# Mutating a minibinder against inositol 2-dehydrogenase

How does a small protein cover an oily surface without stranding the polar groups around it? The site on inositol 2-dehydrogenase/D-chiro-inositol 3-dehydrogenase from Novipirellula artificiosorum poses this problem, combining hydrophobic strands, a histidine-bearing helix and loops rich in aspartate. Every structure and outcome here comes from computer prediction, with nothing measured at the bench.

Target sequence: MGDQANAPANDKITLATIGNGKMMGGSHLPHFVNMPEIQVVAVCDVDTNRRDEAKRIVDQAYGNGDCETYVDYHDILARDDIDAVAIGTPGHWHV

Starting binder, 88 residues: MLRAFLDEEGKVELVDENGSRELYDELSDSVKTLMSIIAYAIPRKYGDELYLEILGKTEDGKWVRLKVKFEDEKGEEEVIEFLLRNRN

Folding the sequences together gives this model.
Amino acid sequence: MGDQANAPANDKITLATIGNGKMMGGSHLPHFVNMPEIQVVAVCDVDTNRRDEAKRIVDQAYGNGDCETYVDYHDILARDDIDAVAIGTPGHWHV
Amino acid sequence: MLRAFLDEEGKVELVDENGSRELYDELSDSVKTLMSIIAYAIPRKYGDELYLEILGKTEDGKWVRLKVKFEDEKGEEEVIEFLLRNRN
Repeated sequence: MGDQANAPANDKITLATIGNGKMMGGSHLPHFVNMPEIQVVAVCDVDTNRRDEAKRIVDQAYGNGDCETYVDYHDILARDDIDAVAIGTPGHWHV
Repeated sequence: MLRAFLDEEGKVELVDENGSRELYDELSDSVKTLMSIIAYAIPRKYGDELYLEILGKTEDGKWVRLKVKFEDEKGEEEVIEFLLRNRN
């Protein structure tokens, strides 16, 4: 039957993160997922622990498992459905 | 550079600090909306203001680069760069 789902994400902006260090992963990402105007759809990090934790934060906040993970940020940029990308800074990289 | 202030009601107010208002006014409505949502979403913790700098577009023109600066609880400057999809 015609069961094409309409997922109207038009009333939310879609966000992905690249670089999920202390501030991005510990403060900003939890904040973003609590904003009714934002849907976080993807997280990217070369570090497996940071990437896995970022996914858990997003999926736990939404009650699902839909957040995609990436190692290569070009895969984030290649998606057509992402409105904004937050790029974490290496704020403690001074040593 | 634009300064963004979050009042106690969570509204974003923009102040042109260095003549950046003209760059902002040339942005599409969709990018302006993305900027406002992002300025609202940054944690309002120990400062009411964020500094927003429009860095330009990516080479393919598909993204507007936005730098957001604010002070954390220790008084250290934090910087996040965003790419905002440039739809027209």

The binder meets the target mainly through helix 2 and strand 5. Each mutant of the binder is compared with the parent sequence, the best design up to that point.

## E81P

Q: What happens when proline replaces Glu81 in strand 5?

A: Predicted affinity falls sharply. Glu81 forms a backbone hydrogen bond with target Ile87, whereas the mutant cannot be placed on the target with confidence. Proline lacks an amide hydrogen and fits strands poorly, so it probably disrupts this pairing.

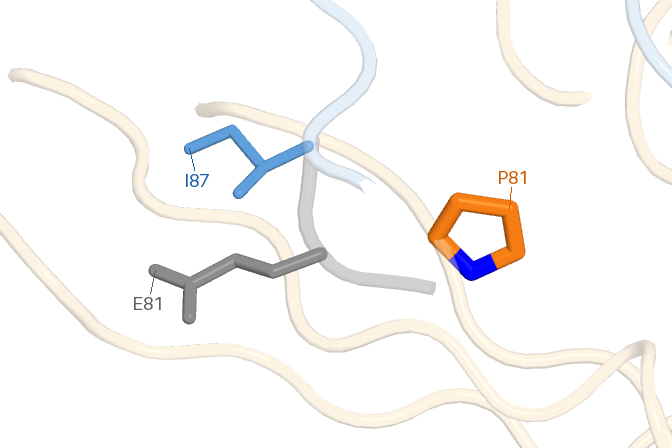
E81P near target Ile87, with the binders superimposed, the old side chain gray, the new one orange and target residues blue. These views use one predicted model apiece and draw its polar contacts as dashes; the discussion ignores those that don't recur across predictions.

## I37R/K45F

Q: How does helix 2 fare with arginine at 37 and phenylalanine at 45?

A: Predicted affinity rises, and this mutant becomes the parent sequence. Ile37 rested against target Ile13 and Glu37; Arg37 keeps Ile13, adds Lys12 and hydrogen-bonds to the Asp11 backbone. Lys45 had no lasting contact, but Phe45 lies across target His31, Asn34, Met35 and Pro36. Binder Tyr46 also engages target His28 and His31. Arginine's reach and the ring's broad face could both help, and their shares cannot be separated.

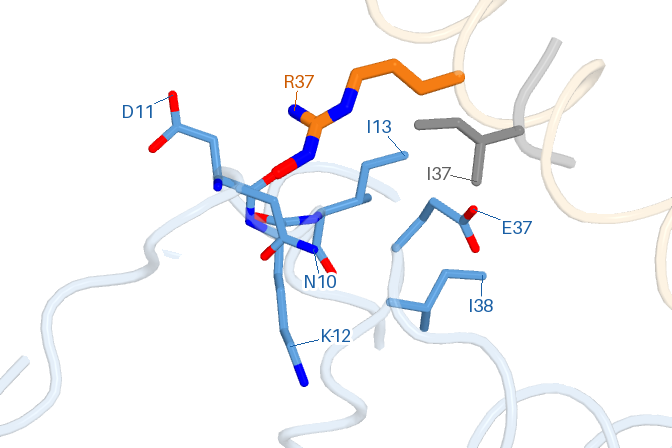
I37R among target Asp11, Lys12, Ile13 and Glu37.

## L83I

Q: Does it matter whether strand 5 carries leucine or isoleucine at 83?

A: Predicted affinity is about the same, so Leu83 stays. Both residues pair with the backbone of target Val85 and lean on Val85 and Ile87. Either branching pattern seems to suit this greasy patch.

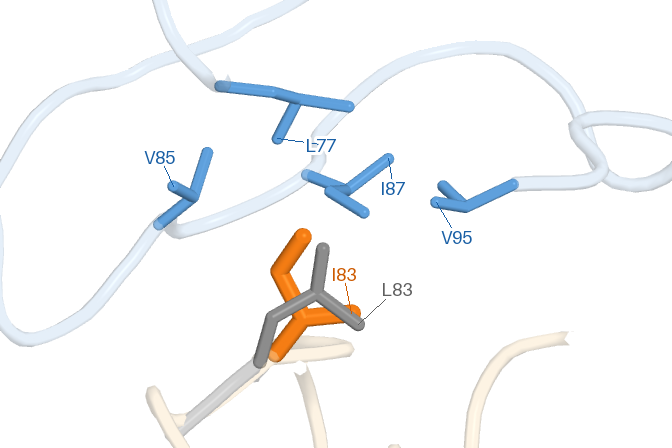
L83I beside target Val85 and Ile87.

## Y46F/E81P

Q: What if Tyr46 in helix 2 loses its hydroxyl while position 81 becomes proline?

A: Predicted affinity is far lower. The binder sits differently, with Pro81 off the target. Tyr46 hydrogen-bonded to target His28 and touched His31, while Phe46 only grazes Ser27. Proline was damaging alone, so the hydroxyl's value remains unclear.

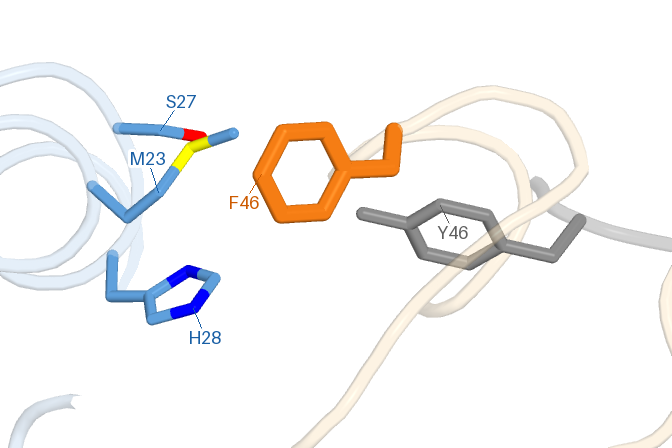
Y46F near target Met23, Ser27 and His28, with the binders superimposed.

## I38W

Q: What does tryptophan do in place of Ile38 in helix 2?

A: Predicted affinity falls, and the mutation is dropped. The isoleucine only brushed target Ile13, whereas Trp38 reaches the target's Ile13, Leu15, Phe32 and Ile38. However, binder Phe82 loses target Leu15, and binder Arg37 loses target Lys12. The bulky ring may crowd out neighbors that already fit.

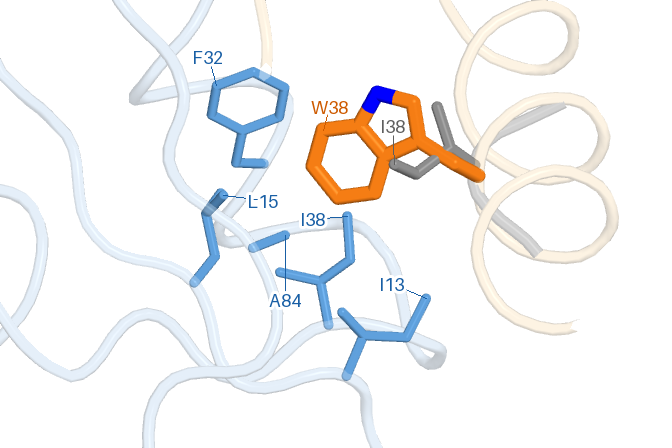
I38W among target Ile13, Leu15, Phe32 and Ile38.

## I42F

Q: One helical turn along, what comes of replacing Ile42 with phenylalanine?

A: Predicted affinity is higher, and I42F joins the parent sequence. Ile42 hardly reached target Met35; Phe42 settles against both Met35 and Phe32, probably filling spare hydrophobic space. Binder Tyr46 gains further contact with target His28, His31 and Met35, although binder Phe45 gives up target Pro36 and binder Glu78 gives up His28.

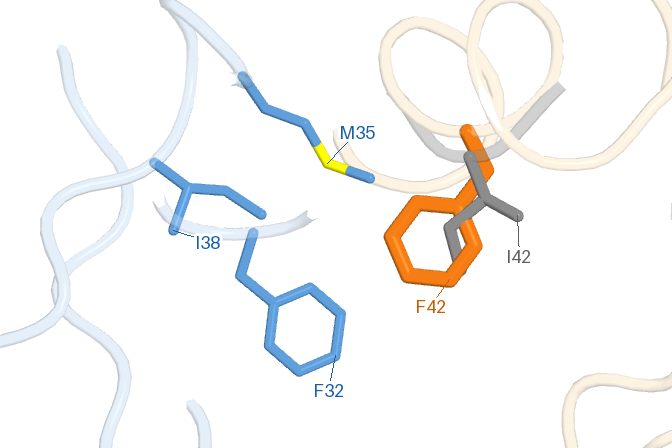
I42F beside target Phe32 and Met35.

## K57T

Q: How does the binder respond to threonine instead of Lys57 in strand 3?

A: Predicted affinity holds level, and Lys57 is kept. Neither side chain engages the target. Binder Phe70 loses its contact with target His28 at no evident cost.

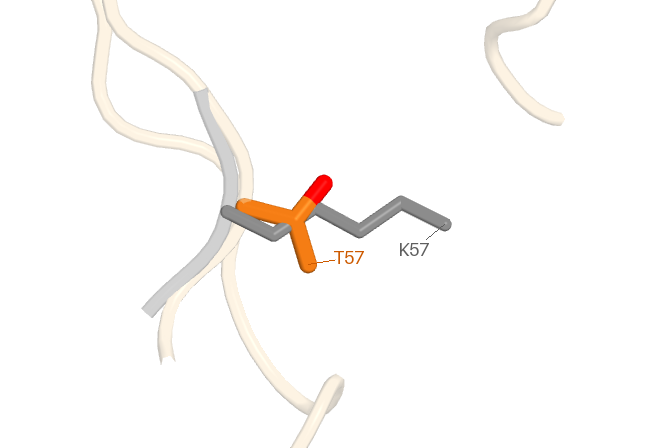
K57T, with no target residue close enough to draw.

## L83I/R85L

Q: What follows when strand 5 takes isoleucine at 83 and leucine at 85?

A: There is little change in predicted affinity, and the parent sequence stands. Ile83 again behaves like leucine. Leu85 keeps the backbone pairing with target Asp83 but lacks Arg85's hydrogen bonds to the Arg79 and Ile82 backbones and its contact with Asp80. Those may be dispensable, or offset by a new bond from binder Lys62 to the target Leu77 backbone.

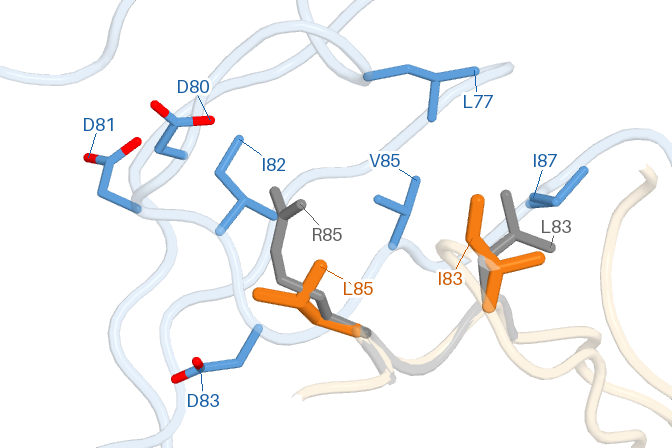
L83I/R85L near target Asp80, Ile82, Asp83, Val85 and Ile87.

## E81P

Q: With Arg37, Phe42 and Phe45 in place, what does proline at 81 do?

A: Predicted affinity falls steeply. The backbone bond to target Ile87 disappears and the binder docks another way. The added helix contacts apparently cannot compensate for a disrupted strand.

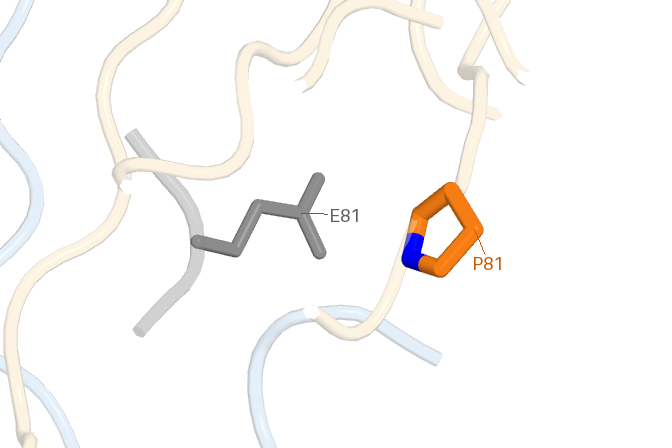
E81P with the binders superimposed and no target residue near enough to show.

## R37F/F42M

Q: What is the effect of phenylalanine at 37 together with methionine at 42?

A: The mutant has lower predicted affinity and is set aside. Phe37 touches target Asp11, Lys12, Ile13 and Glu37 but cannot supply arginine's hydrogen bond. Met42 loses target Phe32 and only skims Met35. Either loss could be responsible.

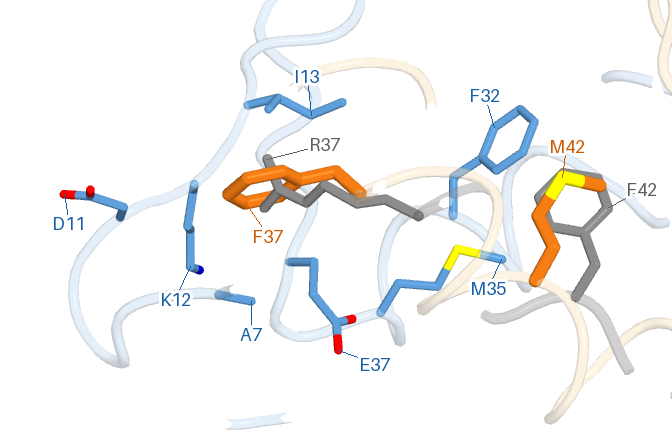
R37F/F42M near target Asp11, Lys12, Ile13, Phe32, Met35 and Glu37.

## R65H/L84N

Q: How do histidine at 65 in strand 4 and asparagine at 84 in strand 5 perform?

A: Predicted affinity is much lower, and the binder changes position. Residue 65 has no stable target contact before or after, and Asn84 loses only leucine's faint touch on target Asp83 and Ala84. These contacts do not explain the fall; the binder's own sheet may be disturbed.

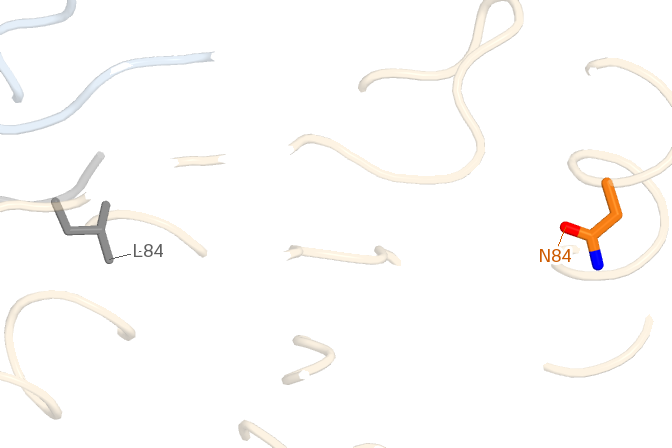
L84N in superimposed binders, with no target residue within drawing range.

## Y46F/E81P

Q: What does this pair do now that the parent sequence includes Phe42?

A: Again predicted affinity falls a long way, with altered docking. Phe46 still touches target His28 and His31 but loses tyrosine's hydrogen bonds to them and its contact with Met35. Pro81 leaves target Ile87 and merely grazes Val95. Proline alone could account for the result.

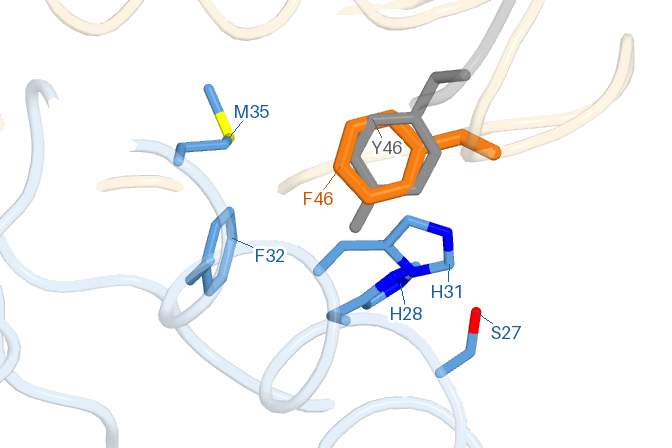
Y46F near target His28, His31 and Met35.

## F82N

Q: What happens if Phe82 in strand 5 becomes asparagine?

A: A large fall in predicted affinity follows. Phe82 nestles among target Leu15, Phe32 and Ala86, while Asn82 holds none of them and the binder shifts. A small polar amide is presumably a poor substitute for a ring in this oily hollow.

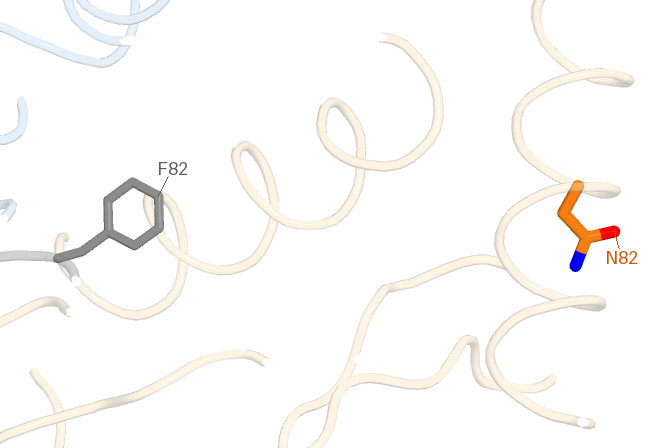
F82N with the binders superimposed and no target residue close enough to appear.

## F42N/R85Y

Q: Where does asparagine at 42, combined with tyrosine at 85, leave the design?

A: Predicted affinity ends up far lower. Asn42 abandons target Phe32 and Met35, and binder Tyr46 loses its hydrogen bond to target His28. Tyr85 retains only target Asp83, although binder Lys62 gains bonds to that loop. Leu85 was tolerated with the same contacts as Tyr85, so suspicion falls on the polar Asn42, without proof.

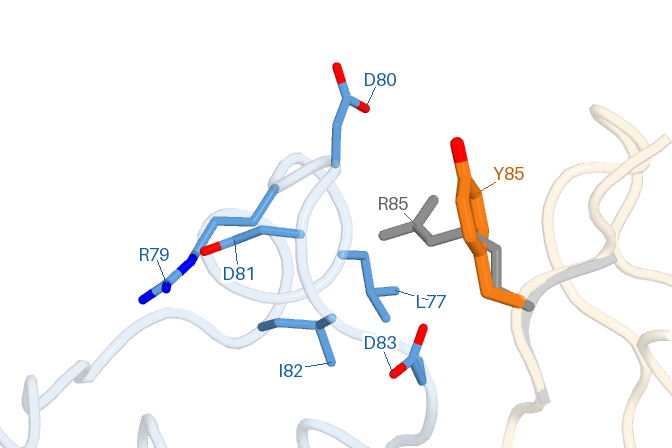
R85Y beside target Arg79, Asp80, Ile82 and Asp83.

## R21E

Q: What does reversing the charge at position 21 in helix 1 do?

A: Predicted affinity is essentially unchanged, and Arg21 remains. Neither residue makes lasting contact with the target, which probably explains the indifference.

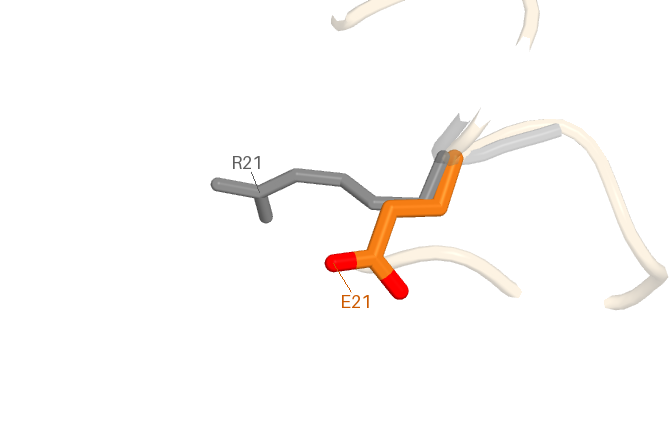
R21E, with no target residue nearby to draw.

## Y46R/E81W

Q: How do arginine at 46 and tryptophan at 81 compare with the parent sequence?

A: Predicted affinity is lower. Trp81 preserves the backbone bond to target Ile87, but Arg46 loses tyrosine's hold on target His28, His31 and Met35. Binder Phe45 also slips from target Asn34. The missing tyrosine is the likelier cause, though it is not tested alone.

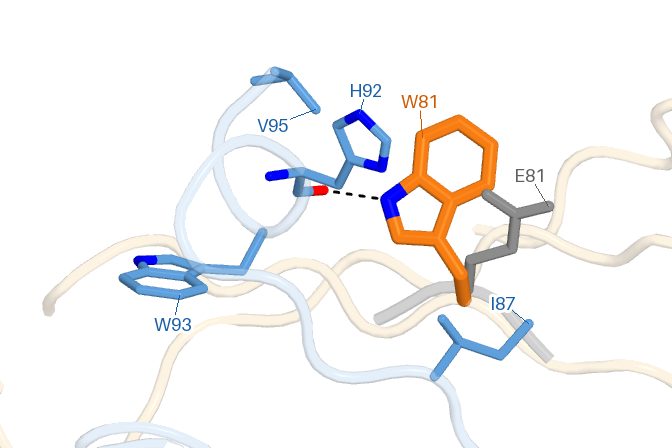
E81W near target Ile87, His92, Trp93 and Val95.

## Y40F/E81Y

Q: What about phenylalanine at 40 in helix 2 and tyrosine at 81?

A: Predicted affinity stays about level, so neither mutation is adopted. Phe40 rests on target Glu37 just as Tyr40 does. Tyr81 keeps the Ile87 backbone bond and adds contact with target Trp93. Position 81 seems to depend more on its backbone than on glutamate's charge.

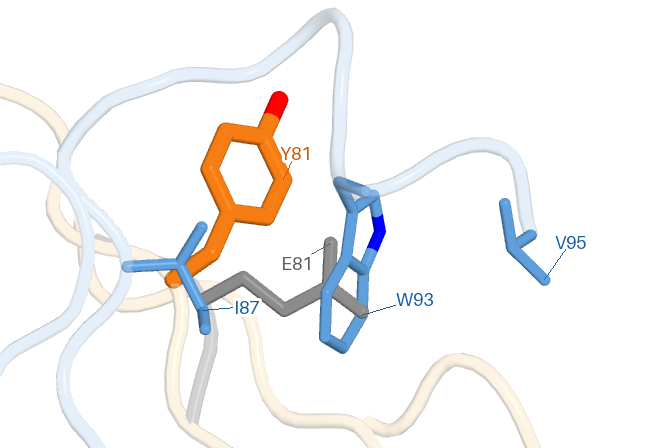
E81Y near target Ile87, Trp93 and Val95.

## L83T/R87K

Q: What results from threonine at 83 and lysine at loop position 87?

A: Predicted affinity falls. Thr83 still pairs with the target Val85 backbone but loses leucine's side-chain contacts with Val85 and Ile87. Lys87 keeps the salt bridge to target Asp83 but lacks arginine's hydrogen bond to the Asp80 backbone. Reduced hydrophobic cover, the lost bond or both may matter.

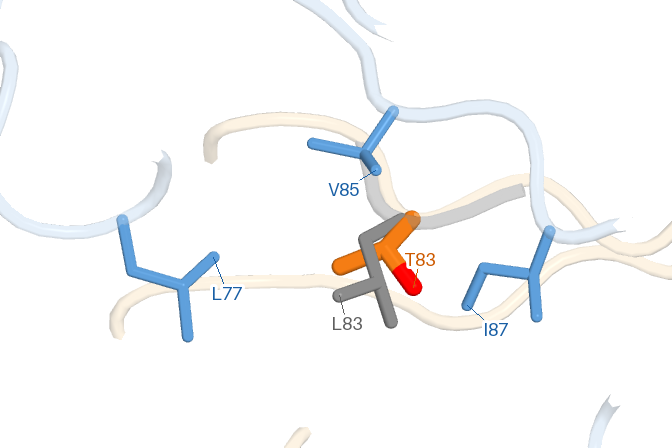
L83T beside target Leu77, Val85 and Ile87.

## Y46L/F82V

Q: How does the binder fare with leucine at 46 and valine at 82?

A: Predicted affinity comes out lower. Leu46 touches target His31 and Met35 but loses His28 and cannot hydrogen-bond through its side chain. Val82 no longer reaches target Leu15 or Phe32 and only brushes Ala84, Val85 and Ala86. Greasiness alone appears insufficient at one or both positions.

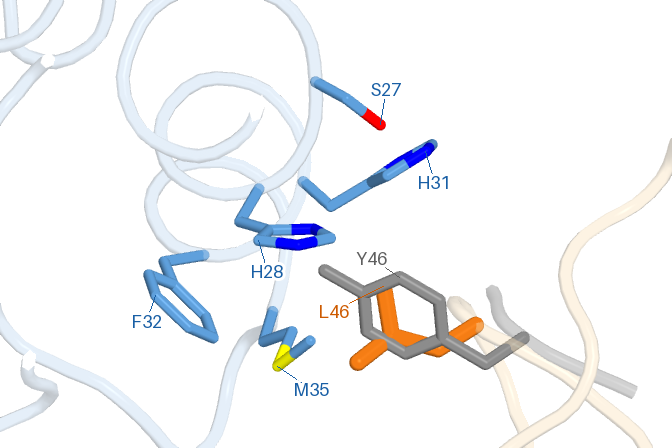
Y46L near target His28, His31 and Met35.

## What this target wants from a binder

The best design overall is I37R/I42F/K45F, with higher predicted affinity than the start and a confidently modelled interface.

Final sequence: MLRAFLDEEGKVELVDENGSRELYDELSDSVKTLMSRIAYAFPRFYGDELYLEILGKTEDGKWVRLKVKFEDEKGEEEVIEFLLRNRN

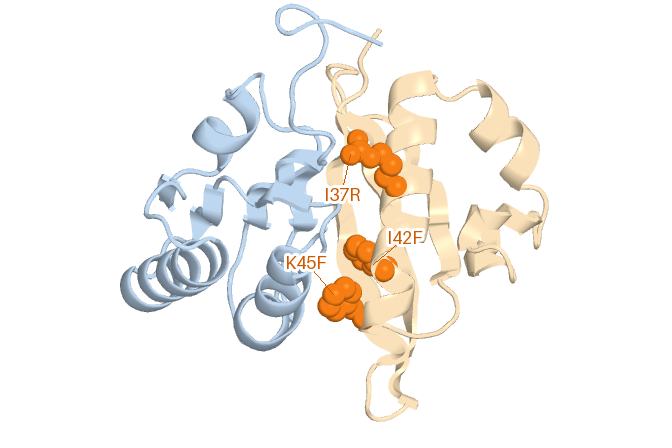
The final complex, with the target pale blue, the binder pale orange and the side chains changed from the start as orange spheres.

The predictions favor an unbroken strand whose backbone at binder positions 81, 83 and 85 pairs with target Ile87, Val85 and Asp83. Side chains at 81 and 85 have some freedom. Position 82 does best with phenylalanine against target Leu15 and Phe32, and 83 accepts leucine or isoleucine.

On helix 2, the clearest preference is phenylalanine at 42, against target Phe32 and Met35. With support only from combined mutations, the predictions also favor phenylalanine at 45, tyrosine at 46 to hydrogen-bond with the target's histidines, and arginine at 37 and 87 to reach backbone groups in its loops.

They argue against proline at 81, asparagine at 82 and tryptophan at 38 and, less certainly, against small polar residues at 42, 83 and 84.